The target is uL29, an archaeal protein of the large ribosomal subunit. The site combines its N-terminal tail with neighbouring helices, and the binder is an antibody Fv.

Target sequence: MVLLRNSEIMEMSEKVMQEKLIEMRKELLTEYTKLSAGGVAENAGKLSEMKKTIARIKTIGGIKGYKING

Starting binder: VH: EVQLLESGGGVVQPGGSLRLSCAASGFTFSRSDMNWVRQAPGRGLEWVSAIFPYGISTYYADSVKGRFTISRDNSKNTLYLQMNSLRAEDTAVYYCAKFADVDSDDDDEDDSDYWGQGTLVTVSS VL: DIVMTQSPLSLPVTPGEPASISCRSSQSLDILGMDEDLDWYLQKPGQSPQLLIYLASNRDSGVPDRFSGSGSGTDFTLKISRVEAEDVGVYYCMQSLILPYTFGQGTRLEIK

Here is the predicted structure of the unmutated complex.
Amino acid sequence: MVLLRNSEIMEMSEKVMQEKLIEMRKELLTEYTKLSAGGVAENAGKLSEMKKTIARIKTIGGIKGYKING
Amino acid sequence: EVQLLESGGGVVQPGGSLRLSCAASGFTFSRSDMNWVRQAPGRGLEWVSAIFPYGISTYYADSVKGRFTISRDNSKNTLYLQMNSLRAEDTAVYYCAKFADVDSDDDDEDDSDYWGQGTLVTVSS
Amino acid sequence: DIVMTQSPLSLPVTPGEPASISCRSSQSLDILGMDEDLDWYLQKPGQSPQLLIYLASNRDSGVPDRFSGSGSGTDFTLKISRVEAEDVGVYYCMQSLILPYTFGQGTRLEIK
């Protein structure tokens, strides 16, 4: 499952992209907390997609010349 | 088995309104971006609108902006297209579509493309 | 908007012979440094579109290996190595990199 499509990220302004990156990092930390408590296999797939989404936000932000920090 | 089933098409006069529905099953609807694509009789495919699950983002082709509204009800696994101020050029078969998630991990169960059978909207005086 | 231009628009083919369909985008589709978001669809008579090729060159599950996709940047090609009767229909390319998503005009493949 893809959490955000590249086309959706391409439509974001610098401000929206920064906000989304912060939101995705918070959700990622929540998923890590679940894994520390003996998480289930389904969370591994979600965790991988969250990491990919964060990477795509950073990549697209860089292509657009944005200063996205996360 | 994935199924997408459109309904709500019909004949309407110019300036009228219709609401299309797409009942979805067999995949995680609440986590899927959904699209409307239309095809005028004897013509090619035209993407109309998309709704994305995260951020509640909606997008429209210029030809329908301000007149059409895409929405979803995740509790009913149903996609909607509210069409207002209809014009003759809106006459088409309207498809509900889920495009494949090809840039995700290979283990995802929803890596395939799915289209409904379409519902005909005819706008005539 | 990215304009997708297909050629030819009509393609009569003798059964058993190869066919080739061109799709050109008005802007490069390789700007992310990843596989291009260029897909090929077949719409058989009376049916909904079905995916054939995704990311320019990958066959969807169940698609015969006589179908192949290639290209990058602005120029893409769908090839059918030996046309069969069940290949009749209209072929569309679509880009899904930049909203609004856009289709080519379609190429009608017919048996002559």

Binder residues carry H: or L: for the heavy or light chain and are numbered sequentially along each; unprefixed residues are the target's. Every structure and outcome here is a computer prediction, not a lab measurement. Each step mutates the parent, the best design so far.

## Step 1

Q: H:Arg31 in CDR-H1 rests against Met1, and H:Phe52 in CDR-H2 against Arg5 and Glu8. Would H:R31F/H:F52Y be a predicted gain or loss for binding?

A: A loss. The variant cannot be placed reliably. Removing a charge or adding a hydroxyl beside Arg5 could be responsible.

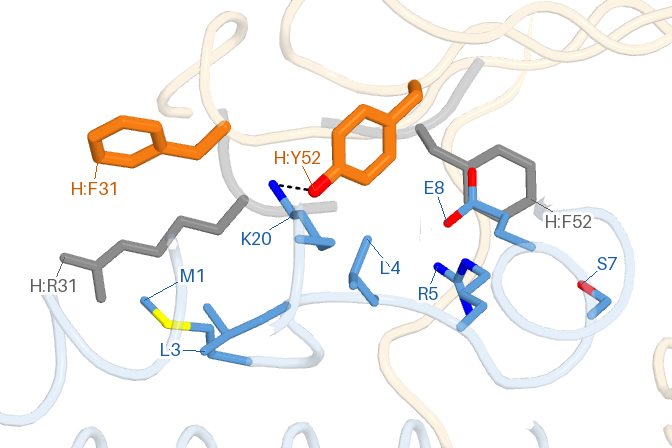
H:R31F/H:F52Y near Met1, Arg5 and Glu8, with old side chains gray, new ones orange and target residues blue. Dashes in these pictures mark polar contacts in a single prediction; the discussion ignores those that don't recur across predictions.

## Step 2

Q: H:Asp33 in CDR-H1 lies against Arg5 and forms a salt bridge with it. Is predicted binding weaker or stronger with H:D33E?

A: Weaker, with no dependable pose. Glutamate keeps the charge but is one carbon longer, so the pairing probably depends on reach.

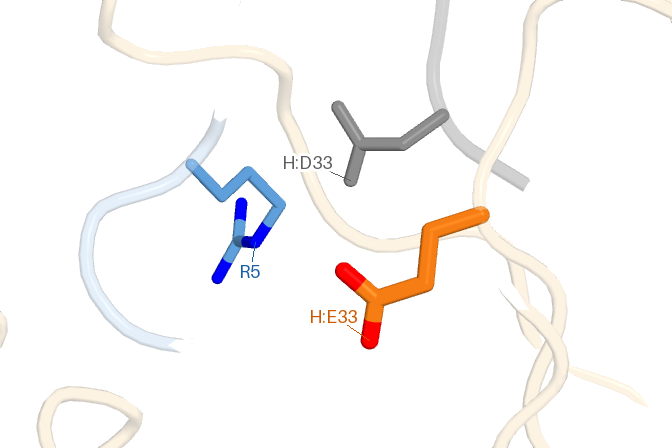
H:D33E beside Arg5.

## Step 3

Q: H:Asp33 pairs with Arg5, while L:Tyr101 in CDR-L3 touches and hydrogen-bonds to Ser7. Would swapping the parent for H:D33E/L:Y101R improve predicted binding?

A: No, a large setback, and the pose is uncertain. This is worse than H:D33E alone, suggesting that arginine adds harm, perhaps by replacing the ring with a positive charge near Arg5.

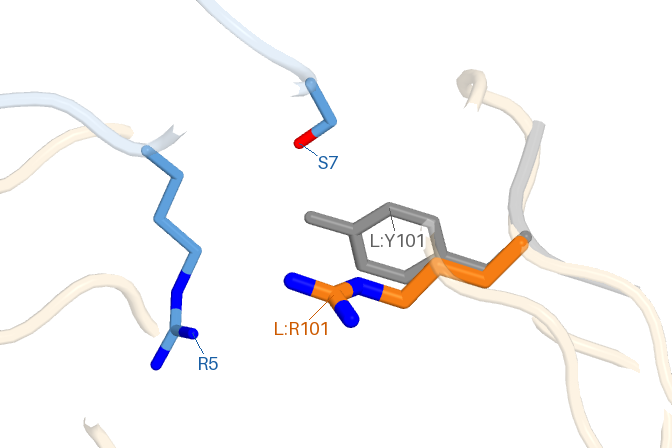
L:Y101R laid onto the parent's pose, with Arg5 and Ser7.

## Step 4

Q: H:Ser104 in CDR-H3 sits against Met1. Is H:S104M a gain or a loss for modelled binding?

A: A large loss. No convincing pose emerges. A long hydrophobic side chain may not fit where the small, polar serine meets the target's tail.

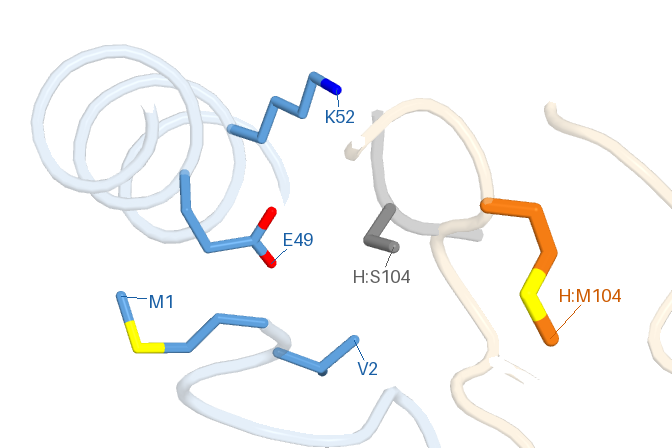
H:S104M with Met1, Val2, Glu49 and Lys52.

## Step 5

Q: H:Asp108 in CDR-H3 only grazes Met1. Should we expect weaker or stronger binding with H:D108Y?

A: Neither. Tyrosine finds no lasting partner, so this position seems peripheral. The parent stays.

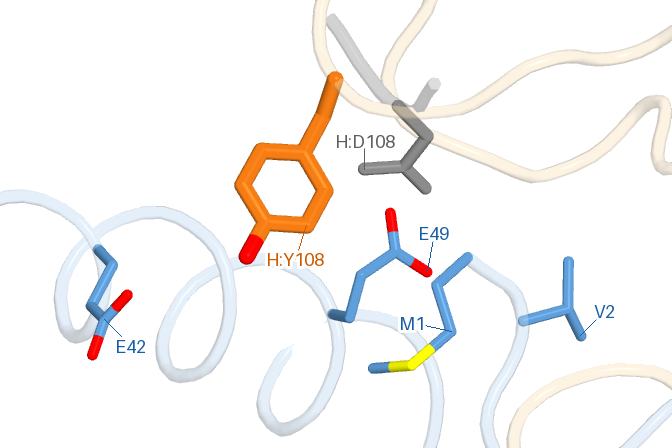
H:D108Y with Met1, Val2, Glu42 and Glu49.

## Step 6

Q: H:Phe99 in CDR-H3 hydrogen-bonds to Arg5 through its backbone. Would H:F99Y improve on the parent's predicted binding?

A: No, a setback, without a trustworthy pose. Tyrosine could make the same backbone bond, so that contact offers no explanation. The added hydroxyl may disturb the base of the loop.

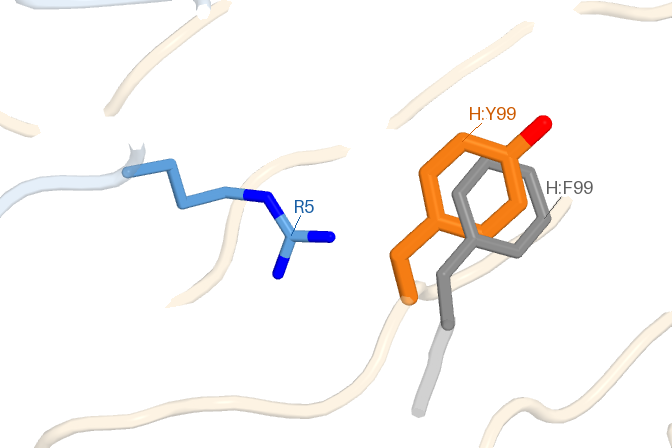
H:F99Y beside Arg5.

## Step 7

Q: H:Val102 and H:Glu109 in CDR-H3 make no persistent contact with the target. Is H:V102K/H:E109P a predicted gain or loss?

A: A gain, and this variant becomes the parent. Neither new residue holds the target, but the salt bridge to Lys52 passes from H:Asp105 to H:Asp103. Proline may restrict the loop, or the reduced negative charge may ease repulsion within it; the two mutations cannot be credited separately.

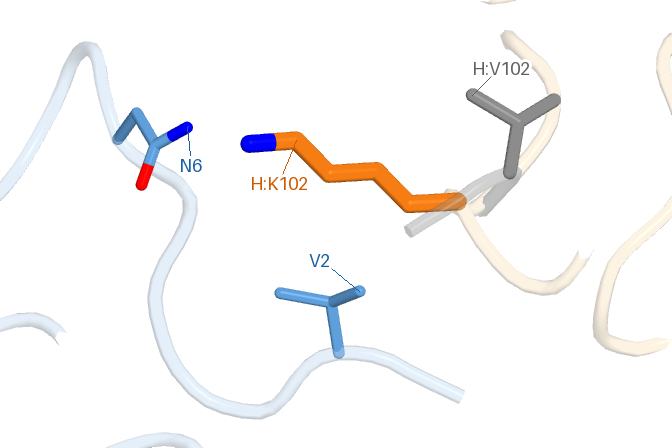
H:V102K with Val2 and Asn6.

## Step 8

Q: L:Leu99 in CDR-L3 lies against Ser7 and Glu11. Is computed binding weaker or stronger with L:L99A?

A: Much weaker, and the binder's placement becomes unclear. Alanine is probably too short to cover this part of the target's first helix.

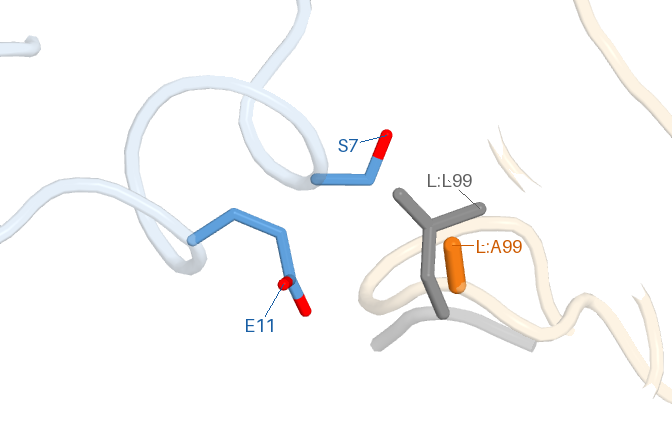
L:L99A laid onto the parent's pose, with Ser7 and Glu11.

## Step 9

Q: In the current parent, L:Leu32 in CDR-L1 just brushes Thr59 and Ile63. Would L:L32F improve predicted binding?

A: No, it is a lateral change, and the parent stays. Phenylalanine only skims Thr59, while neighbouring L:Ile31 reaches Ile60. Extra bulk here seems to add little.

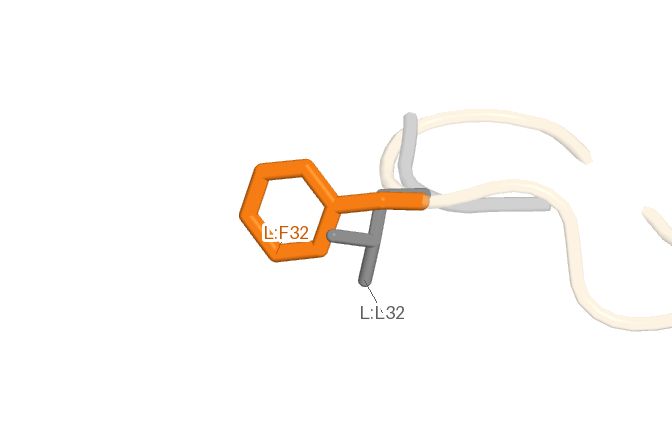
L:L32F, with no target residue close enough to be drawn.

## Step 10

Q: H:Phe52 covers Arg5 and Glu8, and L:Leu32 lightly touches Thr59 and Ile63. Is H:F52I/L:L32S a gain or a loss for modelled binding?

A: A loss. Serine keeps the light contacts, but isoleucine reaches only Glu8. H:Asp33 no longer lies snugly against Arg5 and approaches the like-charged Glu8. Contacts from H:Tyr54 to Leu4 and L:Leu99 to Ser7 also go, despite new ones at Val2 and Ile60. The ring may organize the region around Arg5, though its removal is not tested alone.

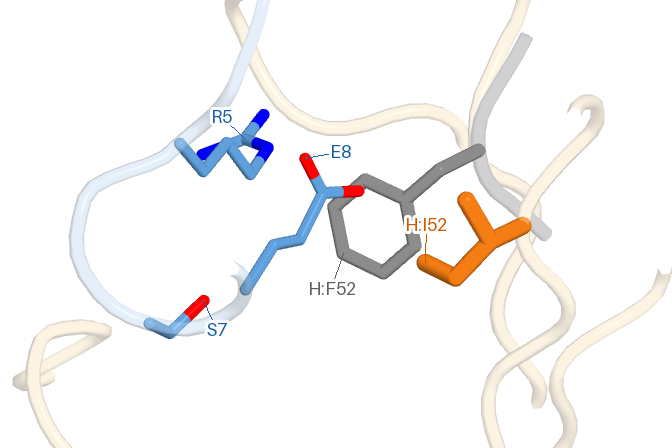
H:F52I with Arg5, Ser7 and Glu8.

## Step 11

Q: H:Phe52 meets Arg5 and Glu8, while L:Asp37 in CDR-L1 grazes Asn6. Weaker or stronger in the prediction: the binder with H:F52H/L:D37H?

A: Much weaker, with no reliable pose. The smaller, polar histidine may cover Arg5 poorly, but losing the aspartate could matter too.

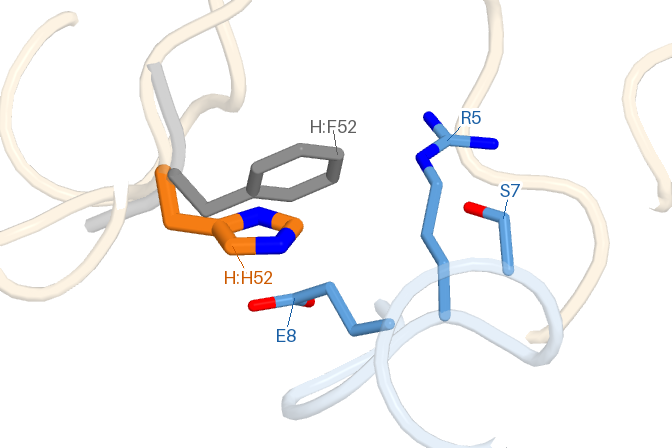
H:F52H laid onto the parent's pose, with Arg5, Ser7 and Glu8.

## Step 12

Q: H:Tyr54 in CDR-H2 touches Leu4, Lys20 and Met24 and hydrogen-bonds to Glu23 and Glu27; L:Tyr101 bonds to Ser7. Would H:Y54L/L:Y101L improve modelled binding?

A: No, a large setback, and the complex is poorly defined. Leucine offers neither a flat ring nor a hydroxyl, a plausible cost at either position.

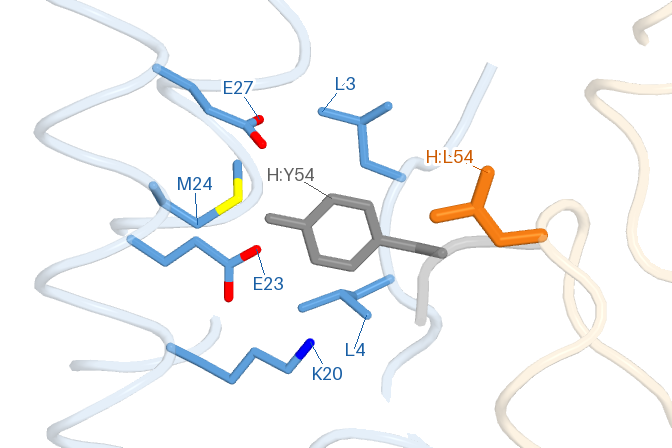
H:Y54L laid onto the parent's pose, with Leu4, Lys20, Glu23, Met24 and Glu27.

## Step 13

Q: H:Asp110 in CDR-H3 has no regular partner on the target. Would H:D110E be a predicted gain or loss?

A: A gain, giving a new parent. Glutamate also stays clear of the target, but H:Asp106 now hydrogen-bonds to the backbone of Met1. The longer side chain probably acts indirectly, through loop shape.

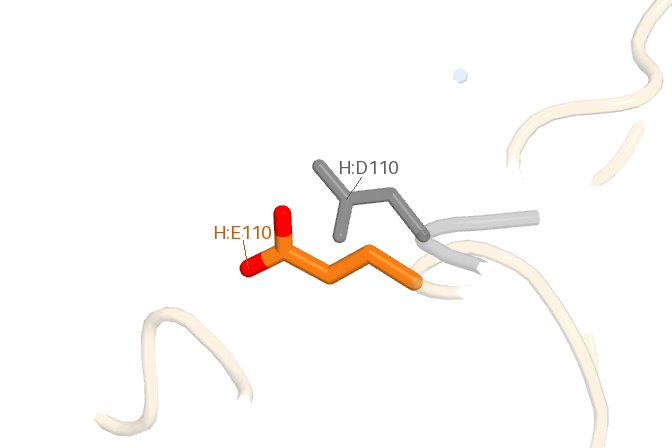
H:D110E, with no target residue close enough to be drawn.

## Step 14

Q: H:Arg31 now makes no consistent contact, while H:Asp111 in CDR-H3 rests against Met1. Is predicted binding weaker or stronger with H:R31D/H:D111A?

A: Weaker. H:Asp31 only brushes Met1, and alanine lets go of it. H:Asp101 gains a salt bridge to Arg5 and H:Asp103 settles against Lys52, apparently without compensating. The lost Met1 contact or the charge reversal could be the cause.

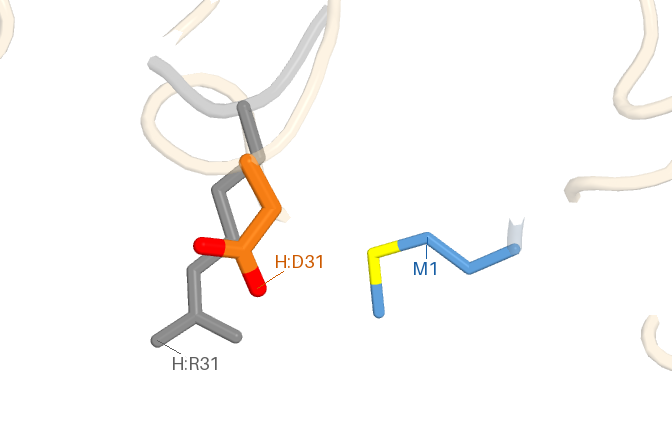
H:R31D beside Met1.

## Step 15

Q: H:Arg31 has no firm contact, and H:Ala100 in CDR-H3 bonds to Arg5 through its backbone. Would H:R31D/H:A100K improve the parent's computed binding?

A: No, a large setback. The backbone bond survives, H:Asp31 meets Met1, H:Tyr54 reaches Met24 and H:Asp101 pairs with Arg5. However, H:Asp103 trades its Lys52 bridge for contact with Arg56, and H:Asp106 releases Met1. Lysine may displace the loop, although H:R31D, shared with step 14, could contribute.

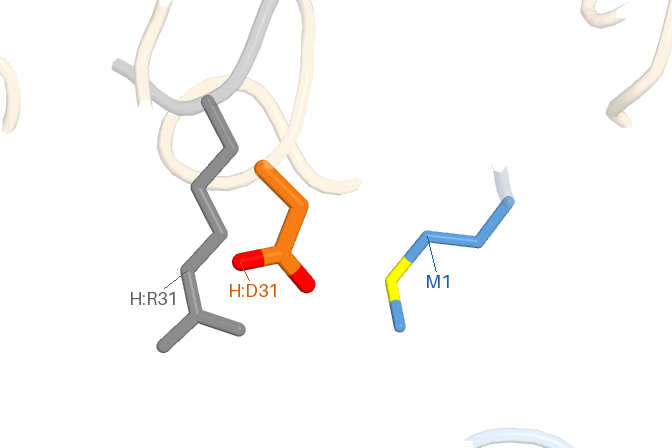
H:R31D next to Met1.

## Step 16

Q: L:Asp37 now hydrogen-bonds to Asn6, while L:Ile98 in CDR-L3 has no stable contact. Is L:D37Y/L:I98Q a gain or a loss for predicted binding?

A: A large loss, leaving the pose in doubt. As in step 11, a ring replaces the short aspartate and may crowd Asn6, but both variants carry a second mutation.

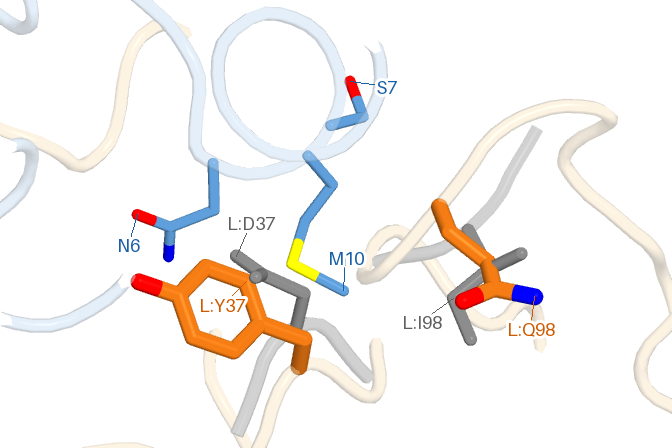
L:D37Y/L:I98Q laid onto the parent's pose, with Asn6, Ser7 and Met10.

## Step 17

Q: H:Asp103 in CDR-H3 forms a salt bridge with Lys52, close to the like-charged Glu49. Should binding be weaker or stronger with H:D103E, by prediction?

A: Weaker. Glutamate leaves Lys52 and lies against Val2 and Arg56. H:Asp101 pairs with Arg5 and H:Ser104 bonds to the Met1 backbone, but H:Asp111 loses Met1 and L:Asp37 its bond to Asn6. As at H:Asp33, the shorter acid seems to fit better.

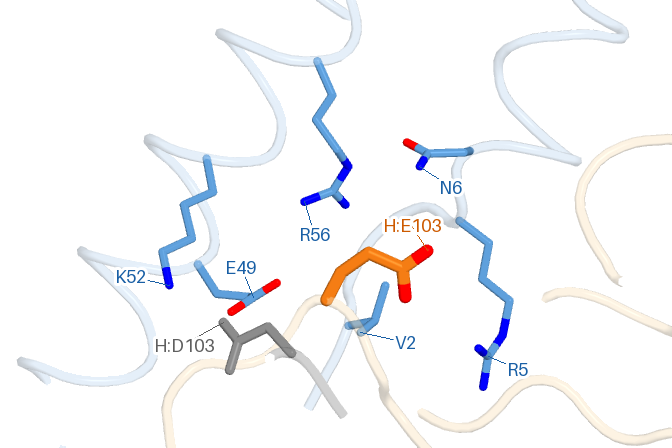
H:D103E with Val2, Arg5, Asn6, Glu49, Lys52 and Arg56.

## Step 18

Q: H:Gly55 in CDR-H2 makes no lasting contact, and L:Leu32 now sits against Asn6 and Ile60. Would H:G55E/L:L32P improve predicted binding?

A: Yes, an improvement, and both mutations are kept. Glutamate finds no steady partner. Proline meets Ile63, L:Ile31 reaches Ile60 and L:Ile98 reaches Met10. Proline may shape CDR-L1 to suit this hydrophobic patch, though the glutamate's share is unknown.

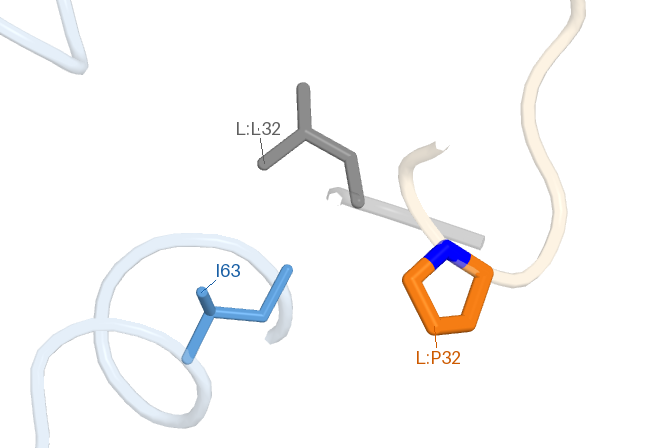
L:L32P beside Ile63, with the old binder laid onto the new pose.

## What the target wants

The best design comes from step 18 and carries H:G55E/H:V102K/H:E109P/H:D110E/L:L32P. It is predicted to bind far better than the start, with moderate confidence in its interface.

Final binder: VH: EVQLLESGGGVVQPGGSLRLSCAASGFTFSRSDMNWVRQAPGRGLEWVSAIFPYEISTYYADSVKGRFTISRDNSKNTLYLQMNSLRAEDTAVYYCAKFADKDSDDDDPEDSDYWGQGTLVTVSS VL: DIVMTQSPLSLPVTPGEPASISCRSSQSLDIPGMDEDLDWYLQKPGQSPQLLIYLASNRDSGVPDRFSGSGSGTDFTLKISRVEAEDVGVYYCMQSLILPYTFGQGTRLEIK

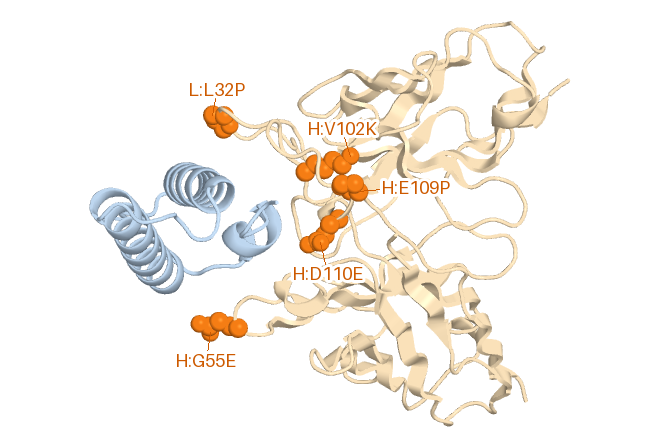
The whole final complex, with the target pale blue, the binder pale orange and side chains that differ from the start as orange spheres.

The predictions favor preserving the cluster around Arg5: a short acid at H:Asp33, phenylalanine at H:Phe99, and backbone bonds from H:Phe99 and H:Ala100. Along the same helix, they favor the hydrophobic reach of L:Leu99 toward Ser7 and Glu11. They also support keeping H:Phe52 over Arg5 and Glu8, H:Tyr54 at Leu4, L:Tyr101 at Ser7 and L:Asp37 at Asn6, though these are only changed in pairs.

In CDR-H3, the models prefer a small residue at H:Ser104 and aspartate at H:Asp103 for Lys52, while H:Asp106 and H:Asp111 hold the Met1 backbone. Nonpolar L:Ile31, L:Pro32 and L:Ile98 suit the patch formed by Ile60, Ile63 and Met10.

The predictions argue against lengthening the aspartates that pair with Arg5 and Lys52, shrinking L:Leu99, or adding bulk at H:Phe99 and H:Ser104. They favor leaving that core alone and varying loop positions at or beyond the edge of the interface.